# Side-chain preferences of a nanobody modelled against the NgoFVII B3-like domain

The target is the C-terminal B3-like DNA-binding domain of a bacterial protein annotated as an NgoFVII type II restriction endonuclease. The site lies mainly on β-strands and adjoining loops. All structures and binding outcomes here are computed; none is an experimental measurement.

Target sequence: MANKGNKFIVVLTESQLGWGEKRYTSSRNYRKGEAYLAIPRRIAQELELYNSNYKEGKDILGINIFNCTSSDGKFICQLKSQGSKSAGDKYAKQFSVNDDLRALGNWYSEINARVGDQIEVYFTSPCDICLTYLKK

Starting nanobody: EVQLLESGGGLVQPGGSLRLSCAASGRTLKNVPSAWFRQAPGKERELVSEIAAGGRINYADSVKGRFTISRDNSKNTLYLQMNSLKPEDTAVYYCNALIYVRGEWKDYWGQGTLVTVSS

Co-folded model of the target and the binder:
Amino acid sequence: MANKGNKFIVVLTESQLGWGEKRYTSSRNYRKGEAYLAIPRRIAQELELYNSNYKEGKDILGINIFNCTSSDGKFICQLKSQGSKSAGDKYAKQFSVNDDLRALGNWYSEINARVGDQIEVYFTSPCDICLTYLKK
Amino acid sequence: EVQLLESGGGLVQPGGSLRLSCAASGRTLKNVPSAWFRQAPGKERELVSEIAAGGRINYADSVKGRFTISRDNSKNTLYLQMNSLKPEDTAVYYCNALIYVRGEWKDYWGQGTLVTVSS
């Protein structure tokens, strides 16, 4: 379980910034603003960050749902930790915004985030996360 | 420099009320994780109540329904309204803020204000 002081760094990619145009086999077109934060597998295991579809708990604050703000005060949302579509996958692969799919991508645009820039993900409590943009 | 200054402590009878204030300077408390802790003699400091950056409020089980945390951003002040006080609430109460400074997250603490609940 995550605790106050736990943290990790995300190095932003085109995909995470929400700039992808189409999926490899998908009929779905690019949606501007569909962004996410990748969670390294080691971090998901160490902090017990579960896939939101894991059968023991769904949409549980502190397990796979987290309150999130940015240190610049411009971004407030609820994040969902998500993984593979398979119901058996235990650990999350990413954080996505729970209800407003564009909120994170809009924040990235507002701060002018670029590929290769870093986001610090910091747990201020077991269920609260703060995001800090780290300029190169 | 960030400074936190508590006030409002004192001696009160069981069943009474007090309102603690924590005036912040040097930084706004807006969107800052803020909390009240307390420490009774011979005991470890314990969380009493907190407001997360996004506004989520949490209370220790021992004070739920009796204490109310609030923040007035226009006055840059954190409050703790303490009602139905019990002798067990006797402690030094500390204001806390968690602030990102120079690439690090730092806890800032006030000097504390003493609350004594005694007949």

Numbering is sequential along each chain, not by an antibody scheme. Initially, the nanobody's Pro33 (CDR1) rests on target Thr124. In CDR2, Ala53 meets target Thr69, and Arg56 reaches Cys127 and Asp128. In CDR3, Leu98, Tyr100, Trp105 and Asp107 engage the target around Lys4, Glu120, Tyr122 and Thr132. Each design modifies the baseline, the best nanobody so far, and every change is to the nanobody.

## 1. Positions 31, 54, 100 and 101

Asn31→Phe/Gly54→Val/Tyr100→Arg/Val101→Ser gives a large predicted gain and becomes the baseline. Where Asn31 grazed target Gly73, phenylalanine covers Thr69, Gly73 and Ile76. Val54 lies against target Asn67 and Ile76, whereas glycine only brushed Thr69. Arg100 keeps tyrosine's contact with target Thr132 and adds a salt bridge to Glu120. Position 101 stays off the interface, and Arg56 leaves target Cys127. Added nonpolar contact and charge pairing plausibly help, but no change can be credited individually.

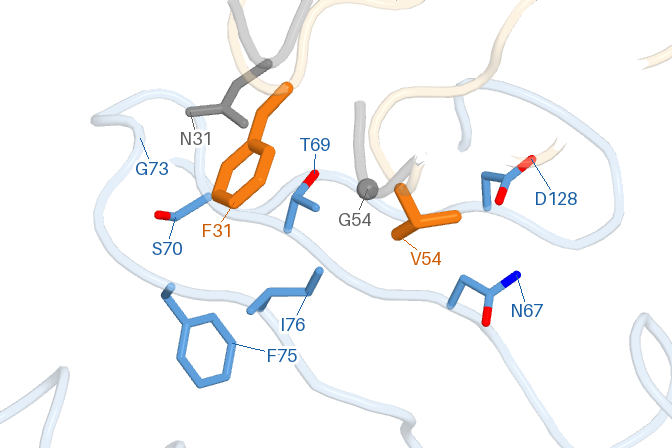
Asn31→Phe/Gly54→Val near target Asn67, Thr69, Gly73 and Ile76, with old side chains gray, new ones orange and target residues blue. Throughout, dashed lines are the polar contacts of just the one model drawn; the text counts only contacts that most of the models share.

## 2. Position 98

With Leu98→Met, computed binding falls sharply. Methionine retains leucine's contacts with target Lys4 and Thr124 and also reaches Tyr122. The contacts do not explain the loss, though branched leucine may fit better than a flexible chain.

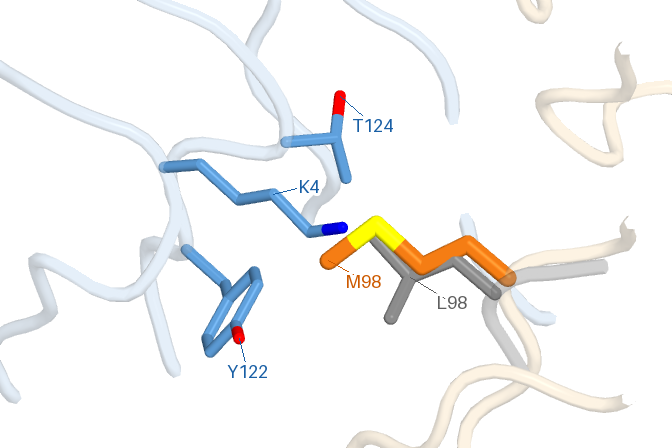
Leu98→Met beside target Lys4, Tyr122 and Thr124.

## 3. Position 105

Trp105→Tyr brings a large predicted loss, and the nanobody can no longer be placed reliably. Tryptophan hydrogen-bonds to target Glu120 while lying against Tyr122, Thr124 and Cys130. Tyrosine's smaller ring and differently placed donor probably cannot serve both roles.

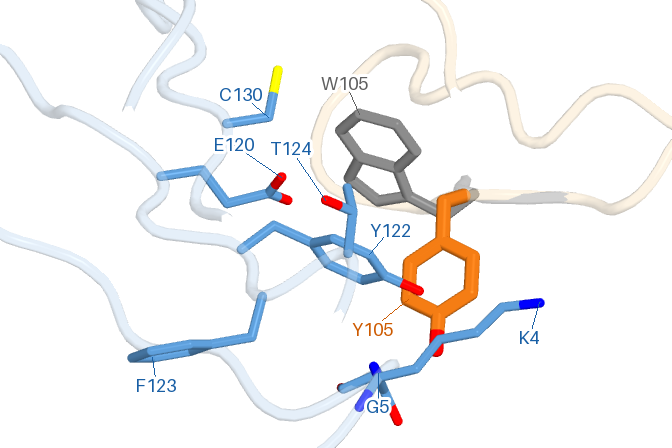
Trp105→Tyr on the baseline pose, near target Glu120, Tyr122 and Cys130.

## 4. Positions 31, 33, 54 and 56

Phe31→Met/Pro33→Gly/Val54→Arg/Arg56→Leu lowers computed binding greatly, leaving the pose uncertain. Leucine cannot reproduce Arg56's salt bridge to target Asp128, glycine lacks the ring that met Thr124, and both residues covering target Ile76 are replaced. Any of these could contribute.

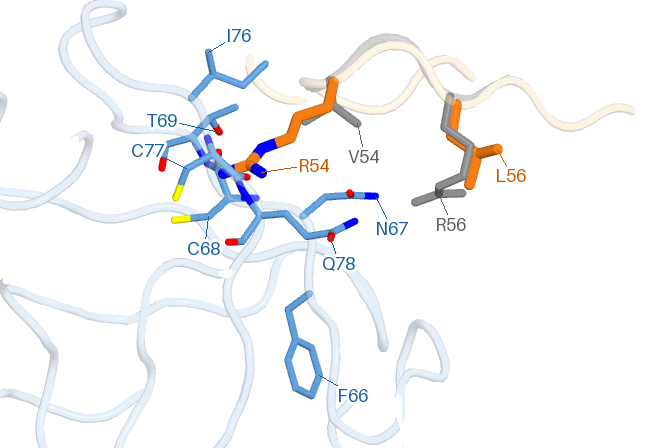
Val54→Arg/Arg56→Leu on the baseline pose, near target Asn67, Thr69 and Ile76.

## 5. Positions 31, 56, 98 and 100

A large predicted loss follows Phe31→Tyr/Arg56→Lys/Leu98→Asn/Arg100→Tyr, with no dependable pose. Lysine preserves the charge at 56, but tyrosine removes the one paired with target Glu120, and polar asparagine replaces the leucine against target Lys4 and Thr124. Their effects cannot be separated.

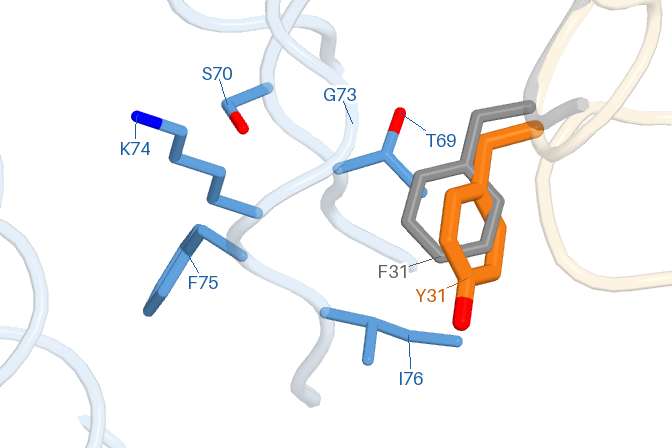
Phe31→Tyr near target Thr69, Gly73 and Ile76.

## 6. Position 31

Phe31→Leu raises computed binding and is carried forward as the baseline. Leucine holds target Gly73 and Ile76 but releases Thr69, while the nanobody's Val54 loses Ile76. The smaller contact area does not account for the gain; a compact aliphatic group may simply sit more comfortably here.

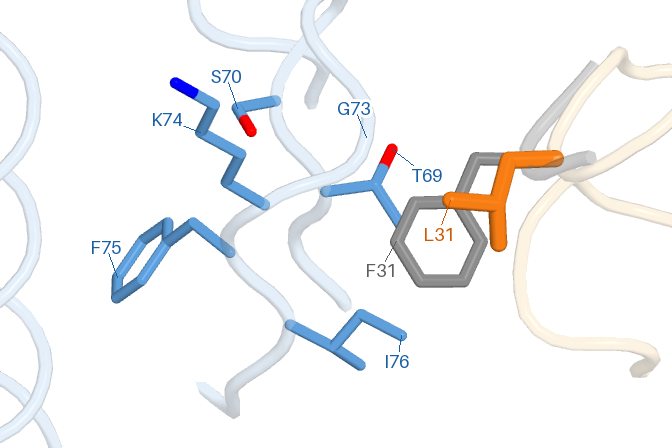
Phe31→Leu beside target Thr69, Gly73 and Ile76.

## 7. Position 33

Pro33→Leu produces a predicted loss. Proline sat against target Thr124, which leucine only skims, and the nanobody's Leu31 slips off target Ile76. This suggests that proline's rigid ring helps position CDR1.

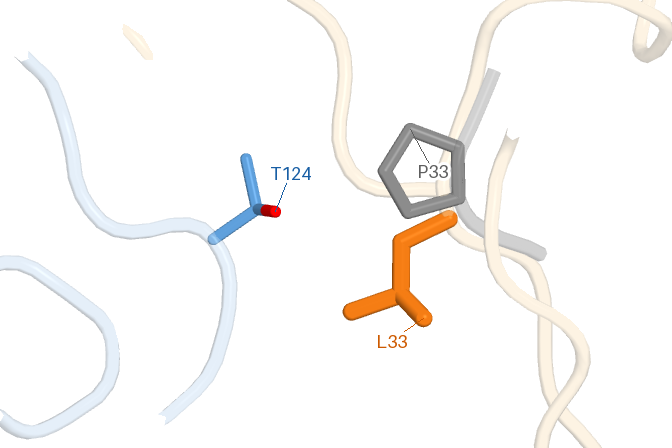
Pro33→Leu beside target Thr124.

## 8. Position 107

Computed binding drops steeply with Asp107→Glu. Both acids form a salt bridge with target Lys4, so the contacts offer no explanation. The extra methylene may impose a less favorable geometry.

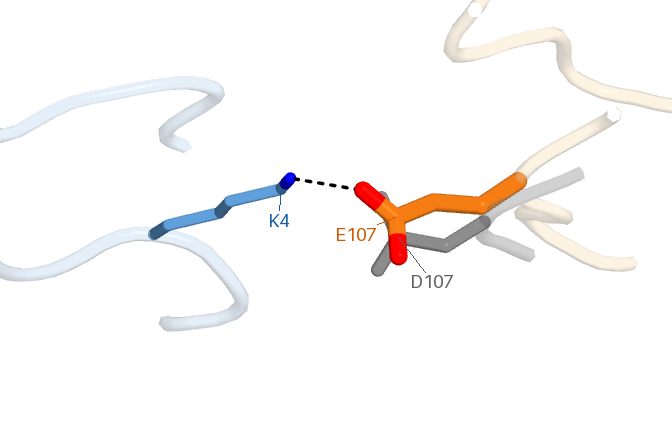
Asp107→Glu beside target Lys4.

## 9. Positions 31, 52, 53 and 107

Leu31→Phe/Ala52→Tyr/Ala53→His/Asp107→Leu causes a large predicted loss, and no trustworthy pose emerges. The charge paired with target Lys4 disappears, and rings replace alanines near target Asp128 and Thr69, possibly crowding CDR2. Position 31 also reverts to the less favored phenylalanine.

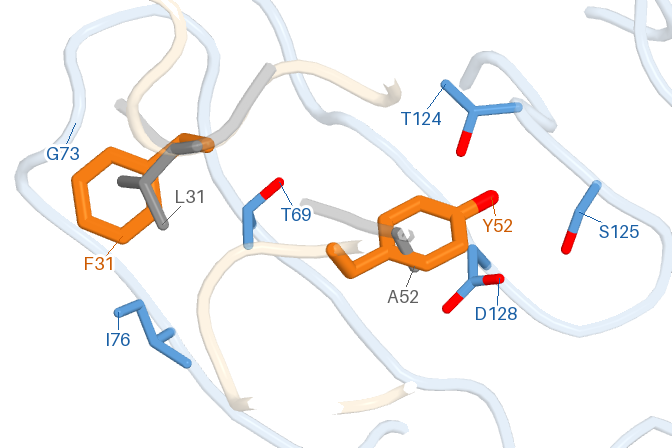
Leu31→Phe/Ala52→Tyr on the baseline pose, near target Ile76, Thr124 and Asp128.

## 10. Positions 31, 52, 54 and 100

For Leu31→Val/Ala52→Phe/Val54→Thr/Arg100→Pro, computed binding is much lower. Val31 trades target Ile76 for Ser71, and Thr54 moves from target Asn67 to Thr69. Phe52 spreads over target Thr124, Ser125 and Asp128, where alanine hardly reached. Pro100 gives up target Glu120 and Thr132 and merely brushes Ser71. The new contacts apparently fail to compensate for those lost.

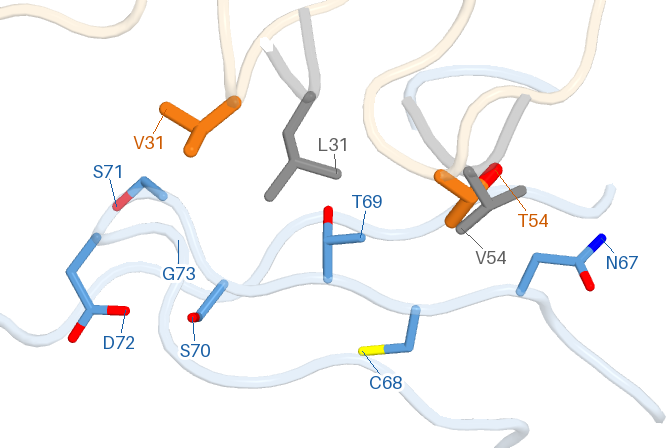
Leu31→Val/Val54→Thr near target Asn67, Thr69, Ser71 and Gly73.

## 11. Positions 52, 54, 98 and 105

Ala52→Arg/Val54→His/Leu98→Lys/Trp105→Met results in a large predicted loss and an unresolved pose. Methionine lacks tryptophan's donor for target Glu120, and lysine brings positive charge to a position facing target Lys4. Either could matter, as could the added bulk in CDR2.

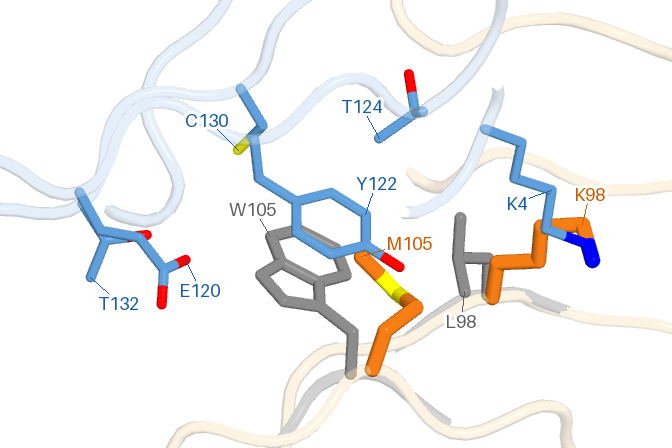
Leu98→Lys/Trp105→Met on the baseline pose, near target Lys4, Glu120 and Tyr122.

## 12. Position 31

Computed binding goes down with Leu31→Tyr. Tyrosine adds target Thr69 to leucine's Gly73 and Ile76, and the nanobody's Val54 regains Ile76. This restores the phenylalanine pattern, supporting the inference that leucine fits better than an aromatic ring despite touching less.

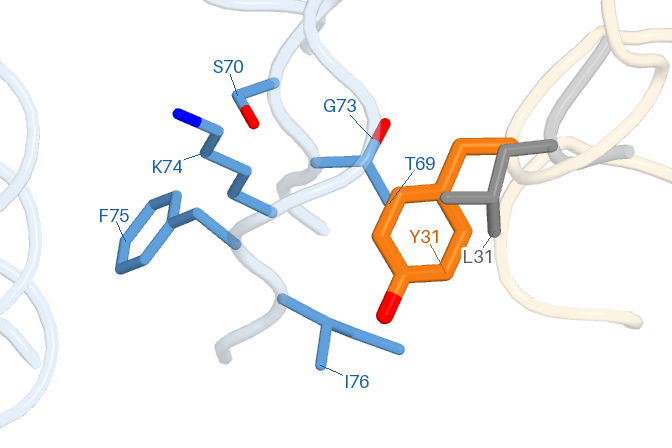
Leu31→Tyr beside target Thr69, Gly73 and Ile76.

## 13. Position 56

Arg56→Gln leads to a predicted loss. In the current baseline, arginine hydrogen-bonds to target Ser125, lies against Cys127 and forms a salt bridge with Asp128. Shorter, neutral glutamine only grazes target Asn67, so arginine's reach and charge both appear useful.

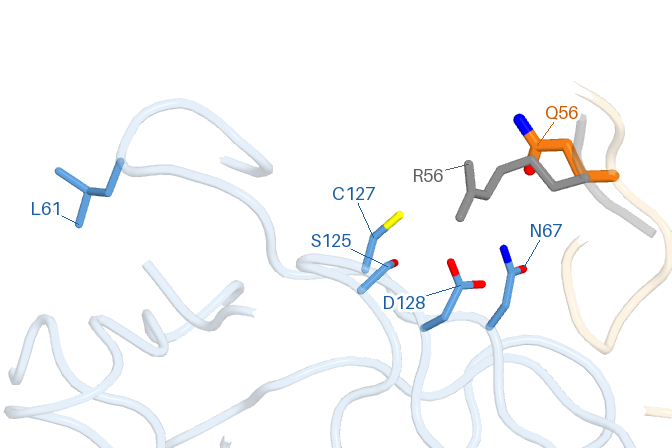
Arg56→Gln near target Asn67, Ser125, Cys127 and Asp128.

## 14. Position 105

Under Trp105→Ala, computed binding falls a long way and the placement becomes unreliable. A methyl group can neither bond to target Glu120 nor cover Tyr122, Thr124 and Cys130. Together with the tyrosine result, this points to the indole as an anchor.

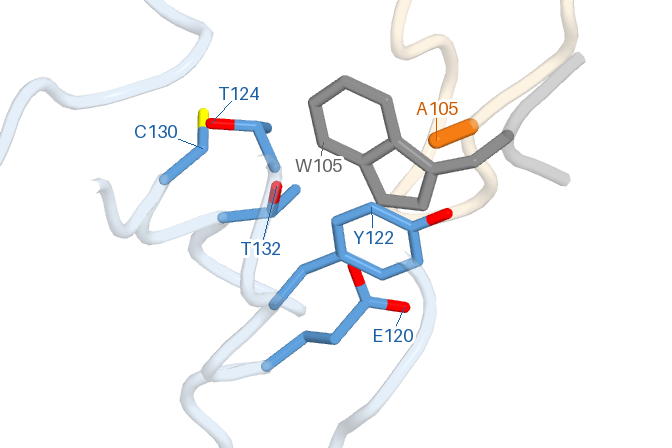
Trp105→Ala on the baseline pose, near target Glu120, Tyr122 and Cys130.

## 15. Positions 31, 53, 56 and 98

Leu31→Asp/Ala53→Gly/Arg56→Ser/Leu98→Phe yields a large predicted loss without a credible pose. Aspartate puts charge where leucine met nonpolar target Ile76, glycine removes the methyl against Thr69, and serine cannot form a salt bridge with Asp128. Phe98 also adds bulk, and no single cause is isolated.

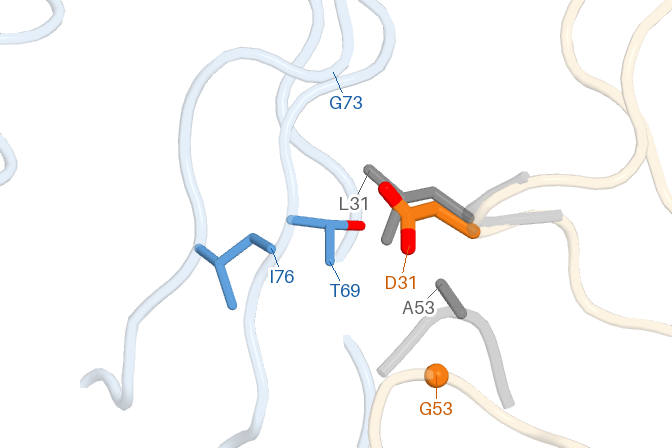
Leu31→Asp/Ala53→Gly on the baseline pose, near target Thr69, Gly73 and Ile76.

## 16. Positions 57, 100, 101 and 103

Ile57→Thr/Arg100→Tyr/Ser101→Glu/Gly103→Leu reduces computed binding. Tyr100 keeps target Thr132 and adds Ser71 but forfeits the Glu120 salt bridge. Positions 57 and 101 still make no lasting contact, and Leu103, unlike glycine, just reaches target Leu134. The missing charge pair is a plausible cause, though it is not tested alone.

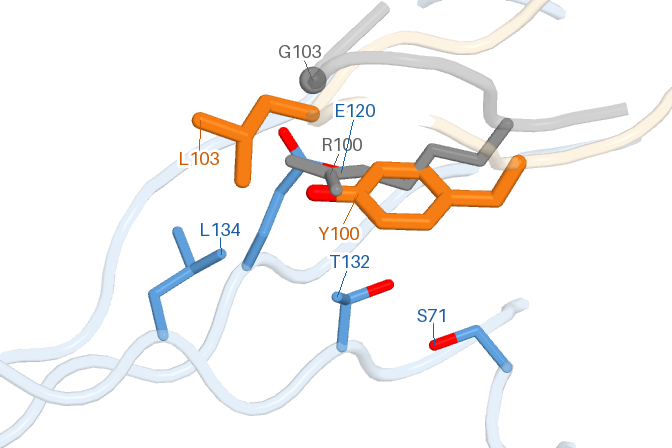
Arg100→Tyr/Gly103→Leu near target Ser71, Glu120, Thr132 and Leu134.

## 17. Positions 54, 56, 98 and 105

Val54→Ala/Arg56→Tyr/Leu98→Pro/Trp105→Tyr incurs a large predicted loss, with the pose in doubt. Tyr105 is already unfavorable alone. In addition, the charge facing target Asp128 is removed, the side chain against target Asn67 shrinks, and proline may distort CDR3.

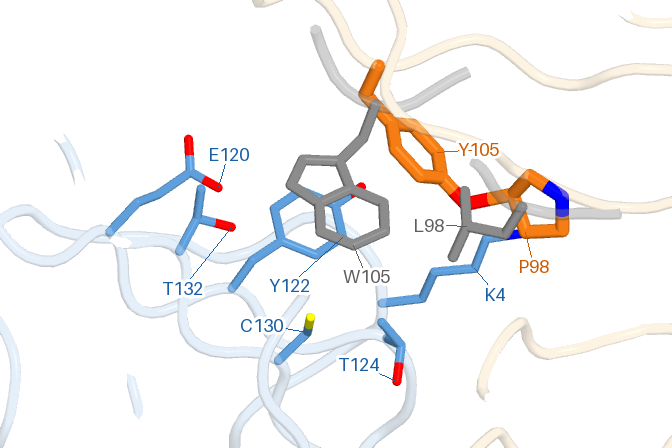
Leu98→Pro/Trp105→Tyr on the baseline pose, near target Lys4, Glu120 and Tyr122.

## What the target favors

The best overall is design 6, which differs from the start by Asn31→Leu/Gly54→Val/Tyr100→Arg/Val101→Ser. It shows a large predicted gain over the start, and its interface is modelled with confidence.

Final nanobody: EVQLLESGGGLVQPGGSLRLSCAASGRTLKLVPSAWFRQAPGKERELVSEIAAVGRINYADSVKGRFTISRDNSKNTLYLQMNSLKPEDTAVYYCNALIRSRGEWKDYWGQGTLVTVSS

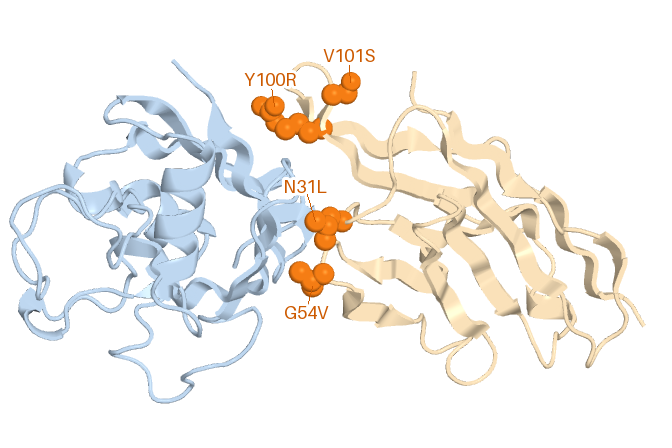
The final complex, with the target pale blue, the nanobody pale orange and side chains that differ from the start as orange spheres.

In CDR3, the predictions favor Trp105 against target Glu120, Tyr122, Thr124 and Cys130, Leu98 against Lys4 and Thr124, and the short acid Asp107 paired with Lys4. Even conservative replacements at these positions cause large predicted losses. In CDR1, they favor aliphatic Leu31 over target Gly73 and Ile76, and rigid Pro33 on Thr124. In CDR2, they favor long, positive Arg56 at target Asp128.

Arg100 opposite target Glu120, small Ala53 on Thr69 and Val54 on Asn67 complete the interface, although these are varied only in combination. The predictions argue against aromatic rings at 31, smaller residues at 105 and removing the paired charges. They also caution against pursuing contact area for its own sake, since Met98 and Tyr31 each touch more of the target yet lower computed binding.